Biochemist: The target is the dockerin domain of endoglucanase H from Acetivibrio thermocellus. The site is a helical surface with flanking loops, and the binder is an antibody Fv.

Target sequence: PSIKHGDLNFDNAVNSTDLLMLKRYILKSLELGTSEQEEKFKKAADLNRDNKVDSTDLTILKRYLLKAISEIPI

Starting design: VH: QVQLVQSGAEVKKPGASVKVSCKAFGYTLTDDVIHWVRQAPGQGLEWVGWIDFDDGGTNYAQKFQGRVTMTRDTSISTAYMELSRLRSDDTAVYYCAREDLLKLLSGAMDYWGQGTMVTVSS VL: DIQMTQSPSSVSASVGDRVTIACRASQSVLAQLNWYQQRPGKAPQLLIYAASKLHSGVPSRFSGSGSGTDFTLTINSLQPEDFATYYCQQVQFPPDTFGGGTKLEIK

A model of the two together, with the target as the first chain:
Amino acid sequence: PSIKHGDLNFDNAVNSTDLLMLKRYILKSLELGTSEQEEKFKKAADLNRDNKVDSTDLTILKRYLLKAISEIPI
Amino acid sequence: QVQLVQSGAEVKKPGASVKVSCKAFGYTLTDDVIHWVRQAPGQGLEWVGWIDFDDGGTNYAQKFQGRVTMTRDTSISTAYMELSRLRSDDTAVYYCAREDLLKLLSGAMDYWGQGTMVTVSS
Amino acid sequence: DIQMTQSPSSVSASVGDRVTIACRASQSVLAQLNWYQQRPGKAPQLLIYAASKLHSGVPSRFSGSGSGTDFTLTINSLQPEDFATYYCQQVQFPPDTFGGGTKLEIK
């Protein structure tokens, strides 16, 4: 199955838990288990497709959750 | 030194509500998540939910959904948990606990409040 | 919800012993597992995060291992202050479920 962008705890939903996971990652508060899991996380978290995971991606996720956008951009 | 100080013990009747406070001293809560965990007498720990202190986002365990509300007041670094329609099996010590997002903790809670005993009896 | 099963539910041991406590998740939680110590009448205290990372100030006689579904907390050279109940907690899938606890009694 393809990566669901914005689903960062891999429960097939995009909600406040995923925002918290992204905050943990960007603030260097999250330890991922393997390089495979790190790459999977980074792909799902790269919401503007610039091959980076940073505050831009956090802003996009916040806008989606606050209903400022109807879907996460591809 | 960080301290989380909780409000005092409460005795309630079934059907009532309780609101427990958790105030941080020696630190201003900013990039922090406050978790609430309860422990019935002689029992284990049960996760209730969390509130993100920065944006007010919450997540509640399903069994409490519809009965629990978590809020915060950023001006006084205080988190609140309100549990409504109390039952005798809600009798427990309720803890608040801090997850500091500026530390490598992977969701762990590094400081805990002293606990608030809530007793629900008819 | 993820079920977290701890074993044994209680154990008696002597000072100086090595004690091993197991925690099993009903599905993989990756490395997102924490261990807490709760002394009688006290709030829990963090021991280990991310399955194996020792929290600051925790004695080196404590160690954690495992990933996926099977996790272990080990206490080497048990001390009198280690009399407590130990809980694992997964934080991959809300609710952030705790195990049922393991009560460690010092003989």
């Amino acid at each position: 199955p393809s990566i669901k962008h914005g689903d960062l705890n891999f429960d097939n939903a995009v909600n406040s838990t995923d925002l918290l996971m992204l905050k943990r990652y960007i603030l260097k508060s999250l330890e991922l288990g393997t390089s495979e899991q790190e790459e999977k996380f980074k792909k799902a978290a790269d919401l503007n497709r610039d091959n980076k995971v940073d505050s831009t991606d956090l802003t996009i996720l916040k806008r989606y959750l606050l209903k400022a956008i109807s879907e996460i951009p591809i | 030194q960080v301290q989380l100080v909780q409000s005092g013990a409460e005795v309630k009747k079934p059907g009532a509500s309780v609101k427990v406070s958790c105030k941080a001293f020696g630190y201003t809560l900013t990039d922090d998540v406050i978790h609430w965990v309860r422990q019935a007498p002689g029992q284990g720990l049960e996760w209730v939910g969390w509130i993100d202190f920065d944006d007010g986002g919450t997540n509640y365990a399903q069994k409490f959904q519809g009965r629990v509300t978590m809020t915060r007041d950023t001006s006084i670094s205080t988190a609140y948990m309100e549990l409504s329609r109390l039952r005798s099996d809600d009798t427990a010590v309720y803890y608040c606990a801090r997850e500091d997002l500026l530390k490598l903790l992977s969701g762990a809670m590094d400081y805990w409040g002293q606990g608030t005993m809530v007793t629900v009896s008819s | 919800d993820i079920q977290m099963t701890q074993s044994p539910s209680s154990v008696s041991a002597s000072v100086g012993d090595r004690v091993t406590i197991a925690c099993r998740a009903s599905q993989s939680v990756l490395a997102q597992l924490n261990w807490y110590q709760q002394r009688p009448g006290k709030a829990p205290q963090l021991l280990i995060y991310a399955a194996s990372k020792l929290h600051s100030g925790v004695p080196s006689r404590f160690s954690g291992s495992g990933s996926g579904t099977d996790f272990t907390l080990t206490i080497n050279s048990l001390q009198p202050e280690d009399f407590a109940t130990y809980y694992c907690q997964q934080v991959q899938f809300p609710p952030d479920t705790f195990g049922g606890g393991t009560k460690l009694e010092i003989k």

Structural biologist: Every structure and every effect on binding here is inferred by computation, not measured. Numbering runs sequentially along each chain. Binder residues carry VH or VL, and the others belong to the target. VH covers much of the helix from S16 to L27 and follows the loop around S29, while VL mainly meets the loops around N9 and E31. Each round is compared with the template, the best design so far.

Biochemist: What does VL K53R do in CDR-L2?

Structural biologist: Predicted affinity increases slightly. Lysine rests against E31, and arginine keeps that contact while adding a salt bridge. Its broad guanidinium group probably reaches the carboxylate more easily. The replacement enters the template.

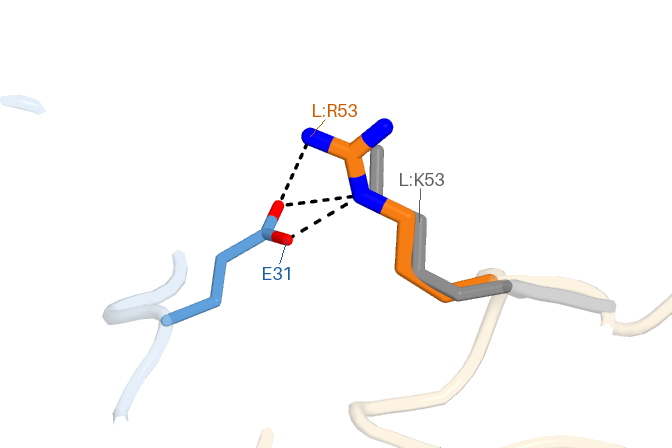
VL K53R beside E31, with the old side chain gray, the new one orange and the target residue blue. Throughout, dashed lines are the polar contacts of just the one model drawn; some don't hold up in repeat predictions, and the text doesn't count them.

Biochemist: And VL V91Y, in CDR-L3?

Structural biologist: It is predicted to weaken binding greatly. Valine only grazes R24, and the tyrosine variant has no reliable modelled placement on the target. There may be too little room for a ring, but no contacts establish that. Valine stays.

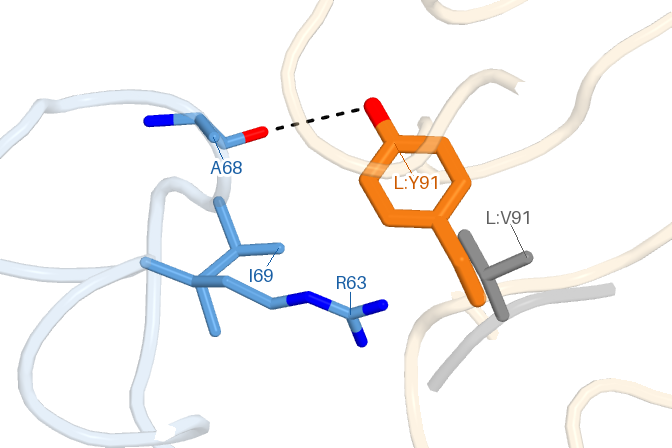
VL V91Y with the binders superimposed, alongside target R63, A68 and I69.

Biochemist: How does VL S52R fare in CDR-L2?

Structural biologist: Predicted affinity decreases sharply, so the template stands. Serine has no consistent target contact, and with arginine the arrangement of the complex is uncertain. The contacts leave this loss unexplained.

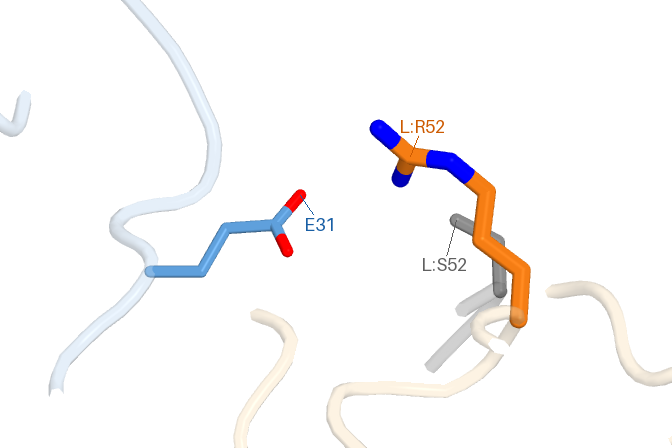
VL S52R shown with target E31.

Biochemist: What about VH L104G + VL P94S, in CDR-H3 and CDR-L3?

Structural biologist: Predicted affinity is about unchanged. Leucine lies along S29, L30 and E31, whereas glycine just brushes K28 and S29. Backbone hydrogen bonds to S29 disappear from VH K103 and VH L105, and one appears from VH L101. Serine, like proline, sits against T17. The pair could conceal opposing effects, and neither replacement is kept from this round.

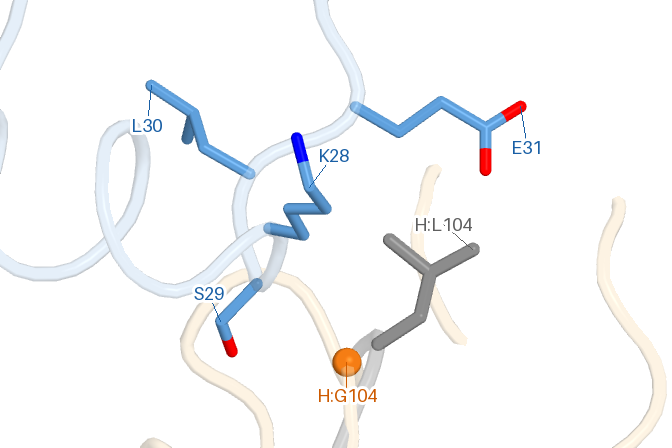
VH L104G with target K28, S29, L30 and E31.

Biochemist: What happens with VL Q92F in CDR-L3?

Structural biologist: The variant is predicted to bind far more weakly and is set aside. Glutamine lies against N9, with hydrogen bonds involving the backbone of each residue. The new complex cannot be placed with confidence, but phenylalanine has no side-chain amide, so lost polar pairing is a plausible cause.

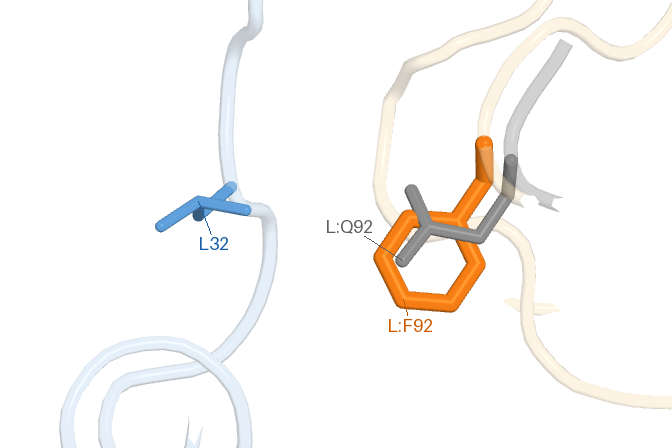
VL Q92F with the binders superimposed, alongside target L32.

Biochemist: And VH G57I + VL S52R, in CDR-H2 and CDR-L2?

Structural biologist: Together they are predicted to strengthen binding, and both join the template. Neither old residue has a steady partner. Isoleucine now packs against L19 and K62, and arginine forms a salt bridge with E31. VH D55 also gains a bridge to K62, and VH N59 a hydrogen bond to S16. Since VL S52R alone fares badly, the isoleucine is a tempting explanation, but no variant isolates it.

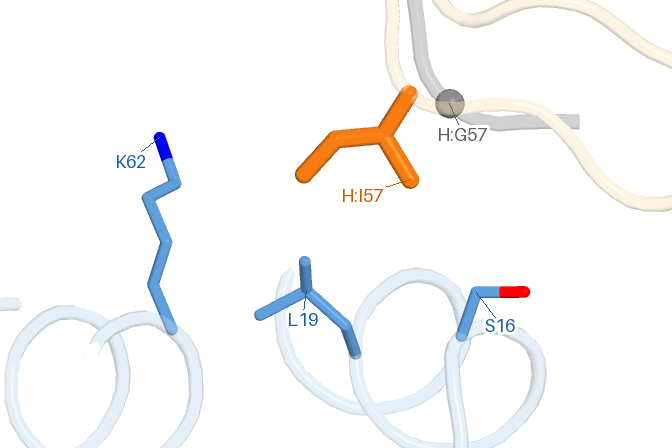
VH G57I with target S16, L19 and K62.

Biochemist: What does VH W50Q do in CDR-H2?

Structural biologist: It is predicted to be very damaging. Tryptophan covers S16 and L20, while glutamine hardly reaches L20 and R24. The hydrogen bonds from VH T58 to S16 and from VH N59 to T17 also go. The large ring seems both to cover the helix and to position its neighbours, and it is retained.

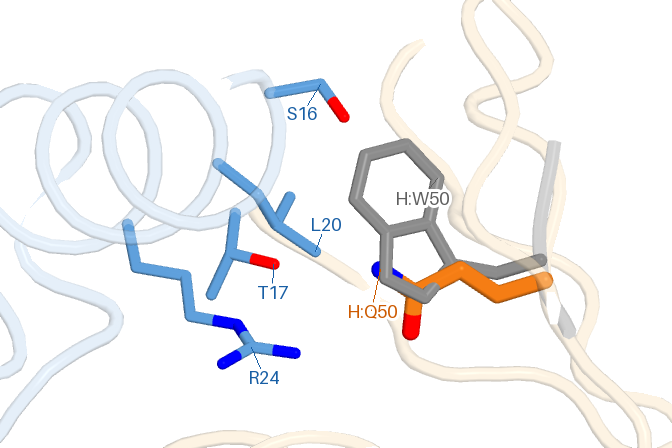
VH W50Q with target S16, T17, L20 and R24.

Biochemist: How about VH L104A in CDR-H3?

Structural biologist: Predicted affinity decreases, so leucine remains. Alanine gives up the packing along S29, L30 and E31 for marginal contact with K28 and S29, and VH L105 loses its backbone hydrogen bond with S29. A methyl group is probably too short to hold the two loops together as well.

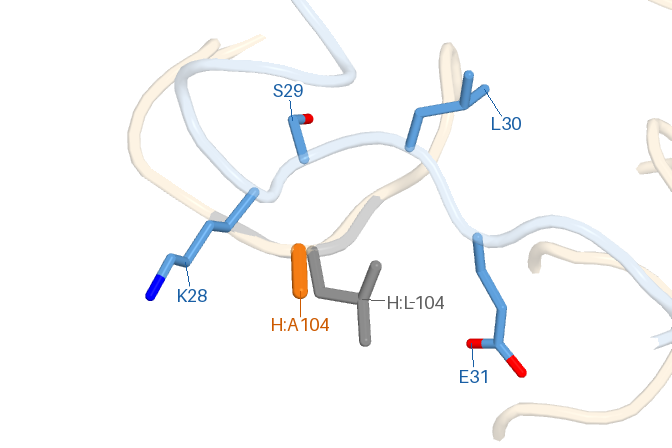
VH L104A beside the target loop from K28 to E31.

Biochemist: And VL F93Q in CDR-L3?

Structural biologist: It is predicted to be tolerated, with no clear gain, and the template is unchanged. Phenylalanine touches N9 and D11, while glutamine keeps only D11. That suggests an aromatic ring is dispensable beside this polar loop.

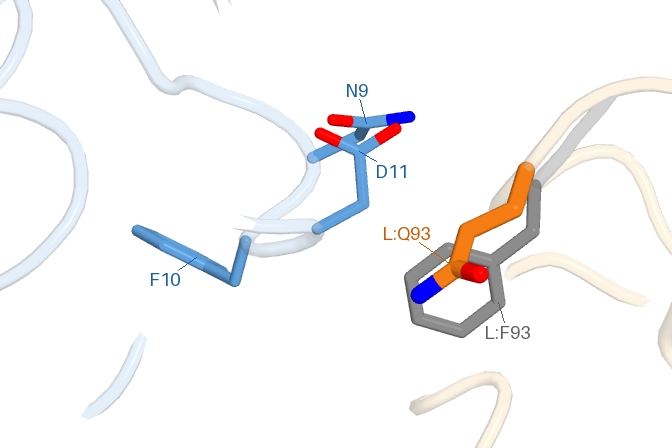
VL F93Q with target N9, F10 and D11.

Biochemist: What comes of VL Q32H in CDR-L1?

Structural biologist: This replacement is predicted to weaken binding. Histidine preserves the hydrogen bond to the E31 backbone and adds contact with L30. However, VL A50 and VL R53 lose their packing against E31, as does VL Q92 against N9. The stiffer ring may satisfy its own partner at its neighbours' expense, and glutamine stays.

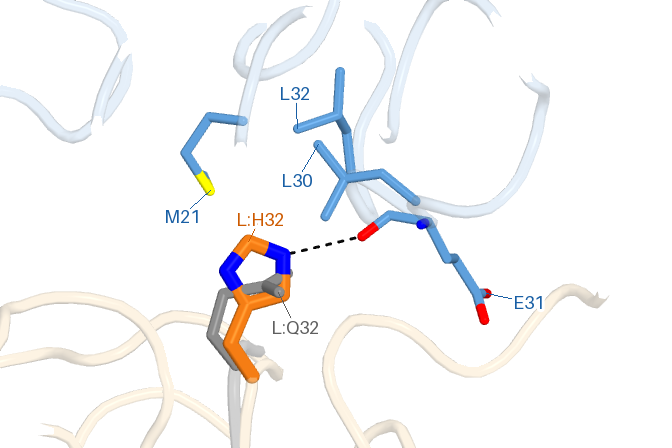
VL Q32H with target M21, L30, E31 and L32.

Biochemist: What about VH D54E + VH L104D, in CDR-H2 and CDR-H3?

Structural biologist: Predicted affinity decreases greatly, and both are dropped. In the template, VH D54 only skims K23, while VH L104 lies along S29 to E31. The variant gives no trustworthy arrangement. A carboxylate replacing leucine near the acidic E31 could be unfavorable, but the two effects cannot be separated.

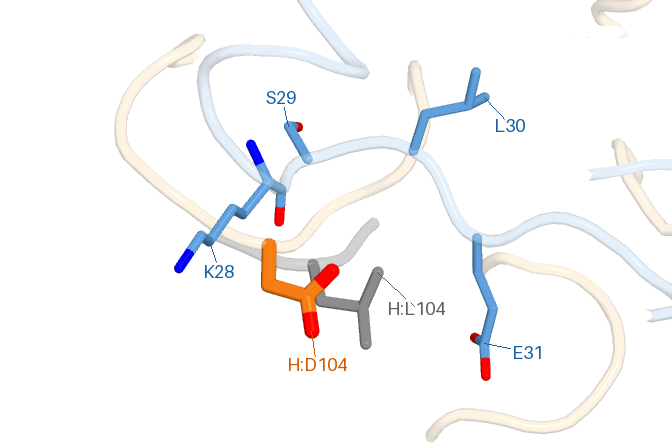
VH L104D with target K28, S29, L30 and E31.

Biochemist: How does VH W50K compare with the template?

Structural biologist: It is predicted to bind more weakly and is not kept. Lysine still meets L20, but leaves S16 and brings a positive charge near R24. VH V33 loses L20, VH D55 its bridge to K62, and VH T58 its bond to S16. Repulsion may contribute, though neutral glutamine fares worse, so the missing ring is the likelier common cause.

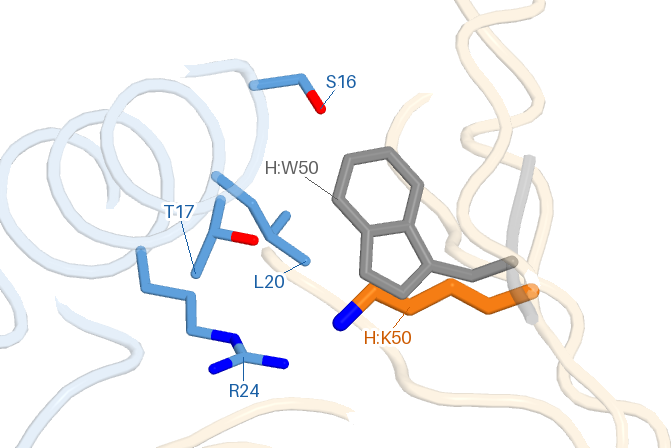
VH W50K with target S16, T17, L20 and R24.

Biochemist: And VL R53H, back in CDR-L2?

Structural biologist: Predicted affinity decreases. Histidine still lies against E31, but offers a hydrogen bond in place of the salt bridge, and VL A50 loses contact with E31. Being shorter and mostly neutral, it probably complements the carboxylate less well. Arginine is retained.

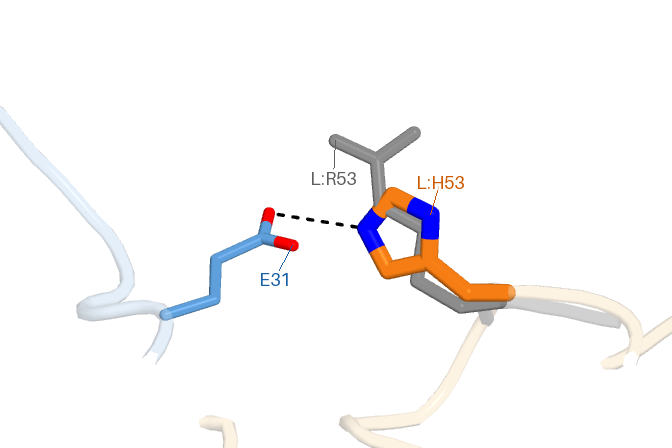
VL R53H beside target E31.

Biochemist: What does VL P94S do by itself?

Structural biologist: It is predicted to be slightly advantageous and goes into the template. Both residues rest against T17, and VL F93 loses contact with N9, so the contacts do not explain the gain. Releasing proline's backbone constraint might let CDR-L3 settle more comfortably.

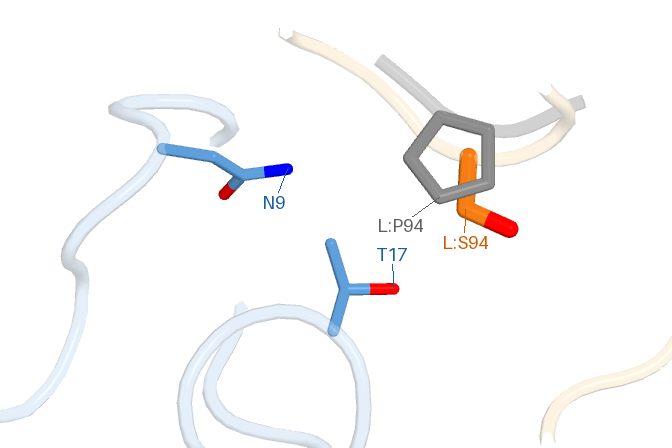
VL P94S with target N9 and T17.

Biochemist: And VH L104G, with that serine in place?

Structural biologist: It is predicted to be damaging, so leucine stays. Packing along S29 to E31 again shrinks to a light touch on K28 and S29. VH K103 loses its bond to S29, VH L105 trades its backbone pairing with S29 for a different hydrogen bond, and VH L101 leaves L20. The serine may have offset some of this cost in the earlier pair, although that template was different.

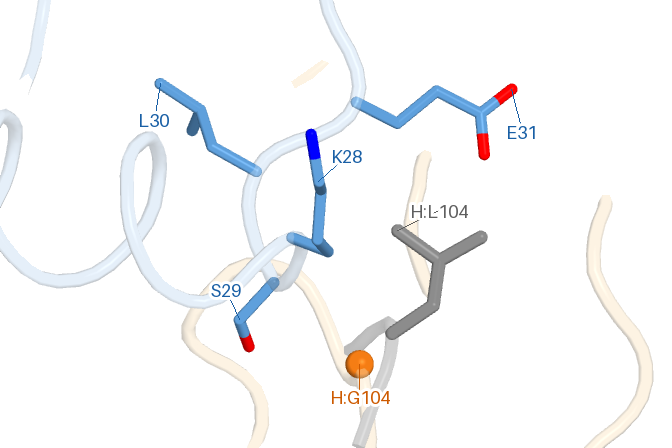
VH L104G beside the target loop from K28 to E31.

Biochemist: How about VH L102Y, also in CDR-H3?

Structural biologist: Predicted affinity is essentially the same, and the replacement is not adopted. Either side chain only grazes L27, so the larger ring appears to find little extra surface. Elsewhere, VH D54 gains a salt bridge with K23, while VH I57 loses contact with K62.

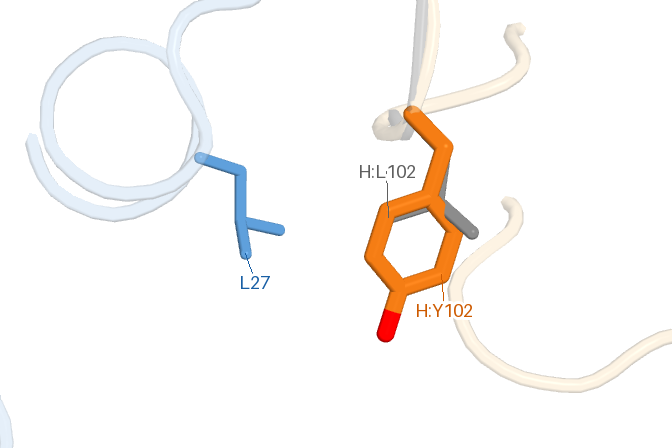
VH L102Y beside target L27.

Biochemist: What happens with VL A31I in CDR-L1?

Structural biologist: The variant is predicted to bind slightly more tightly and becomes the template. Alanine scarcely reaches G33, whereas isoleucine lies across E31, L32 and G33. The larger nonpolar side chain probably fills spare room against this loop.

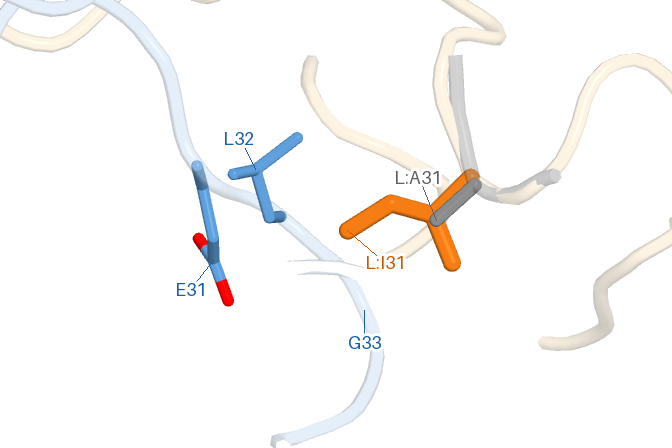
VL A31I with target E31, L32 and G33.

Biochemist: And VH D55E + VL R52K, in CDR-H2 and CDR-L2?

Structural biologist: The pair is predicted to be tolerated, with no real change, and is not carried forward. Glutamate keeps aspartate's salt bridges to K23 and K62 and adds packing against K62. VL R52 has no steady contact in this template, despite its earlier bridge to E31, and neither does lysine. Conserving both charges may be why so little changes.

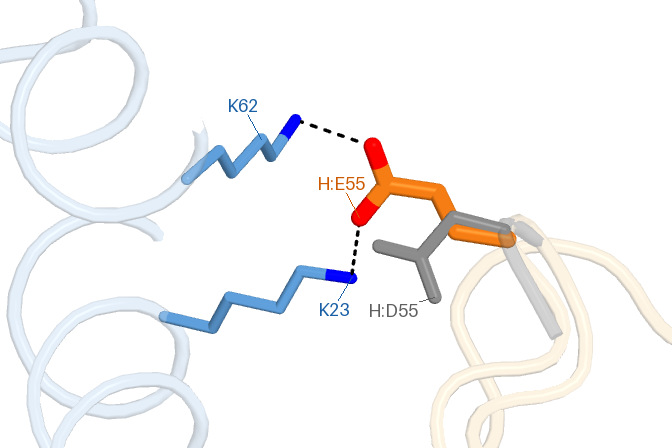
VH D55E with target K23 and K62.

Biochemist: What does VH W50H do?

Structural biologist: It is predicted to weaken binding slightly, so tryptophan remains. Histidine keeps L20 but not S16, VH T58 and VH N59 lose their hydrogen bonds to S16, and VH I57 leaves L19. The penalty is milder than for glutamine or lysine on their template, suggesting that a smaller flat ring partly stands in for the indole.

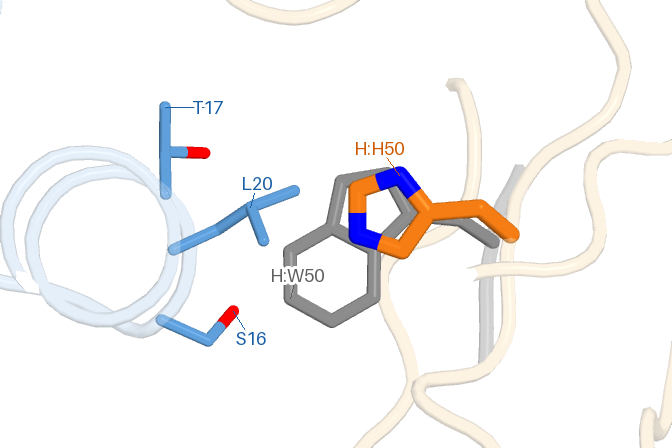
VH W50H with target S16, T17 and L20.

Biochemist: Which design comes out best overall?

Structural biologist: The one carrying VH G57I + VL A31I + VL S52R + VL K53R + VL P94S. It is predicted to bind far more tightly than the start, with moderate confidence in the modelled interface.

Final design: VH: QVQLVQSGAEVKKPGASVKVSCKAFGYTLTDDVIHWVRQAPGQGLEWVGWIDFDDGITNYAQKFQGRVTMTRDTSISTAYMELSRLRSDDTAVYYCAREDLLKLLSGAMDYWGQGTMVTVSS VL: DIQMTQSPSSVSASVGDRVTIACRASQSVLIQLNWYQQRPGKAPQLLIYAARRLHSGVPSRFSGSGSGTDFTLTINSLQPEDFATYYCQQVQFSPDTFGGGTKLEIK

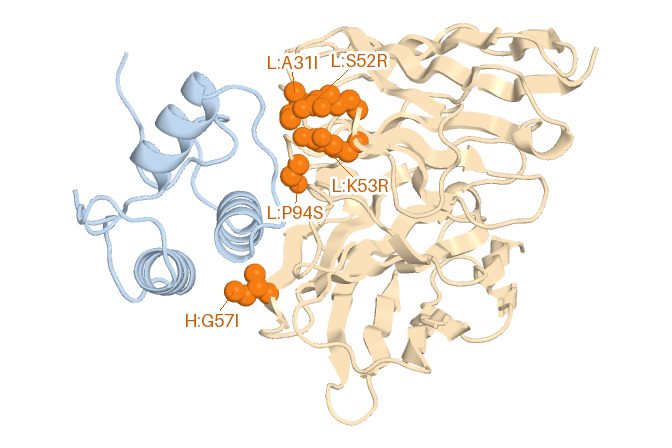
The whole final complex, with the target pale blue, the binder pale orange and side chains that differ from the start as orange spheres.

Biochemist: So what does this target want from a binder?

Structural biologist: On the helix, the predictions favor nonpolar cover bordered by acids. A large aromatic at VH 50 covers S16 and L20, with VH V33, VH I57 and VH L101 meeting the leucines L19, L20 and L27 between them. Carboxylates at VH 52, VH 55 and VH 99 pair with the basic K23, K62 and R24.

Along S29 to G33, they favor leucine at VH 104 beside the backbone hydrogen bonds of CDR-H3, isoleucine at VL 31, glutamine at VL 32 and arginine at VL 53 facing E31. Glutamine at VL 92 suits N9, and serine has a slight edge at VL 94. There is some latitude at VL 93 and VH 102.

They disfavor shrinking VH 50 or VH 104, putting histidine at VL 32 or VL 53, and placing bulky aromatics at VL 91 or VL 92. Arginine at VL 52 calls for caution, since it is predicted to be very damaging alone and is carried forward only alongside VH G57I.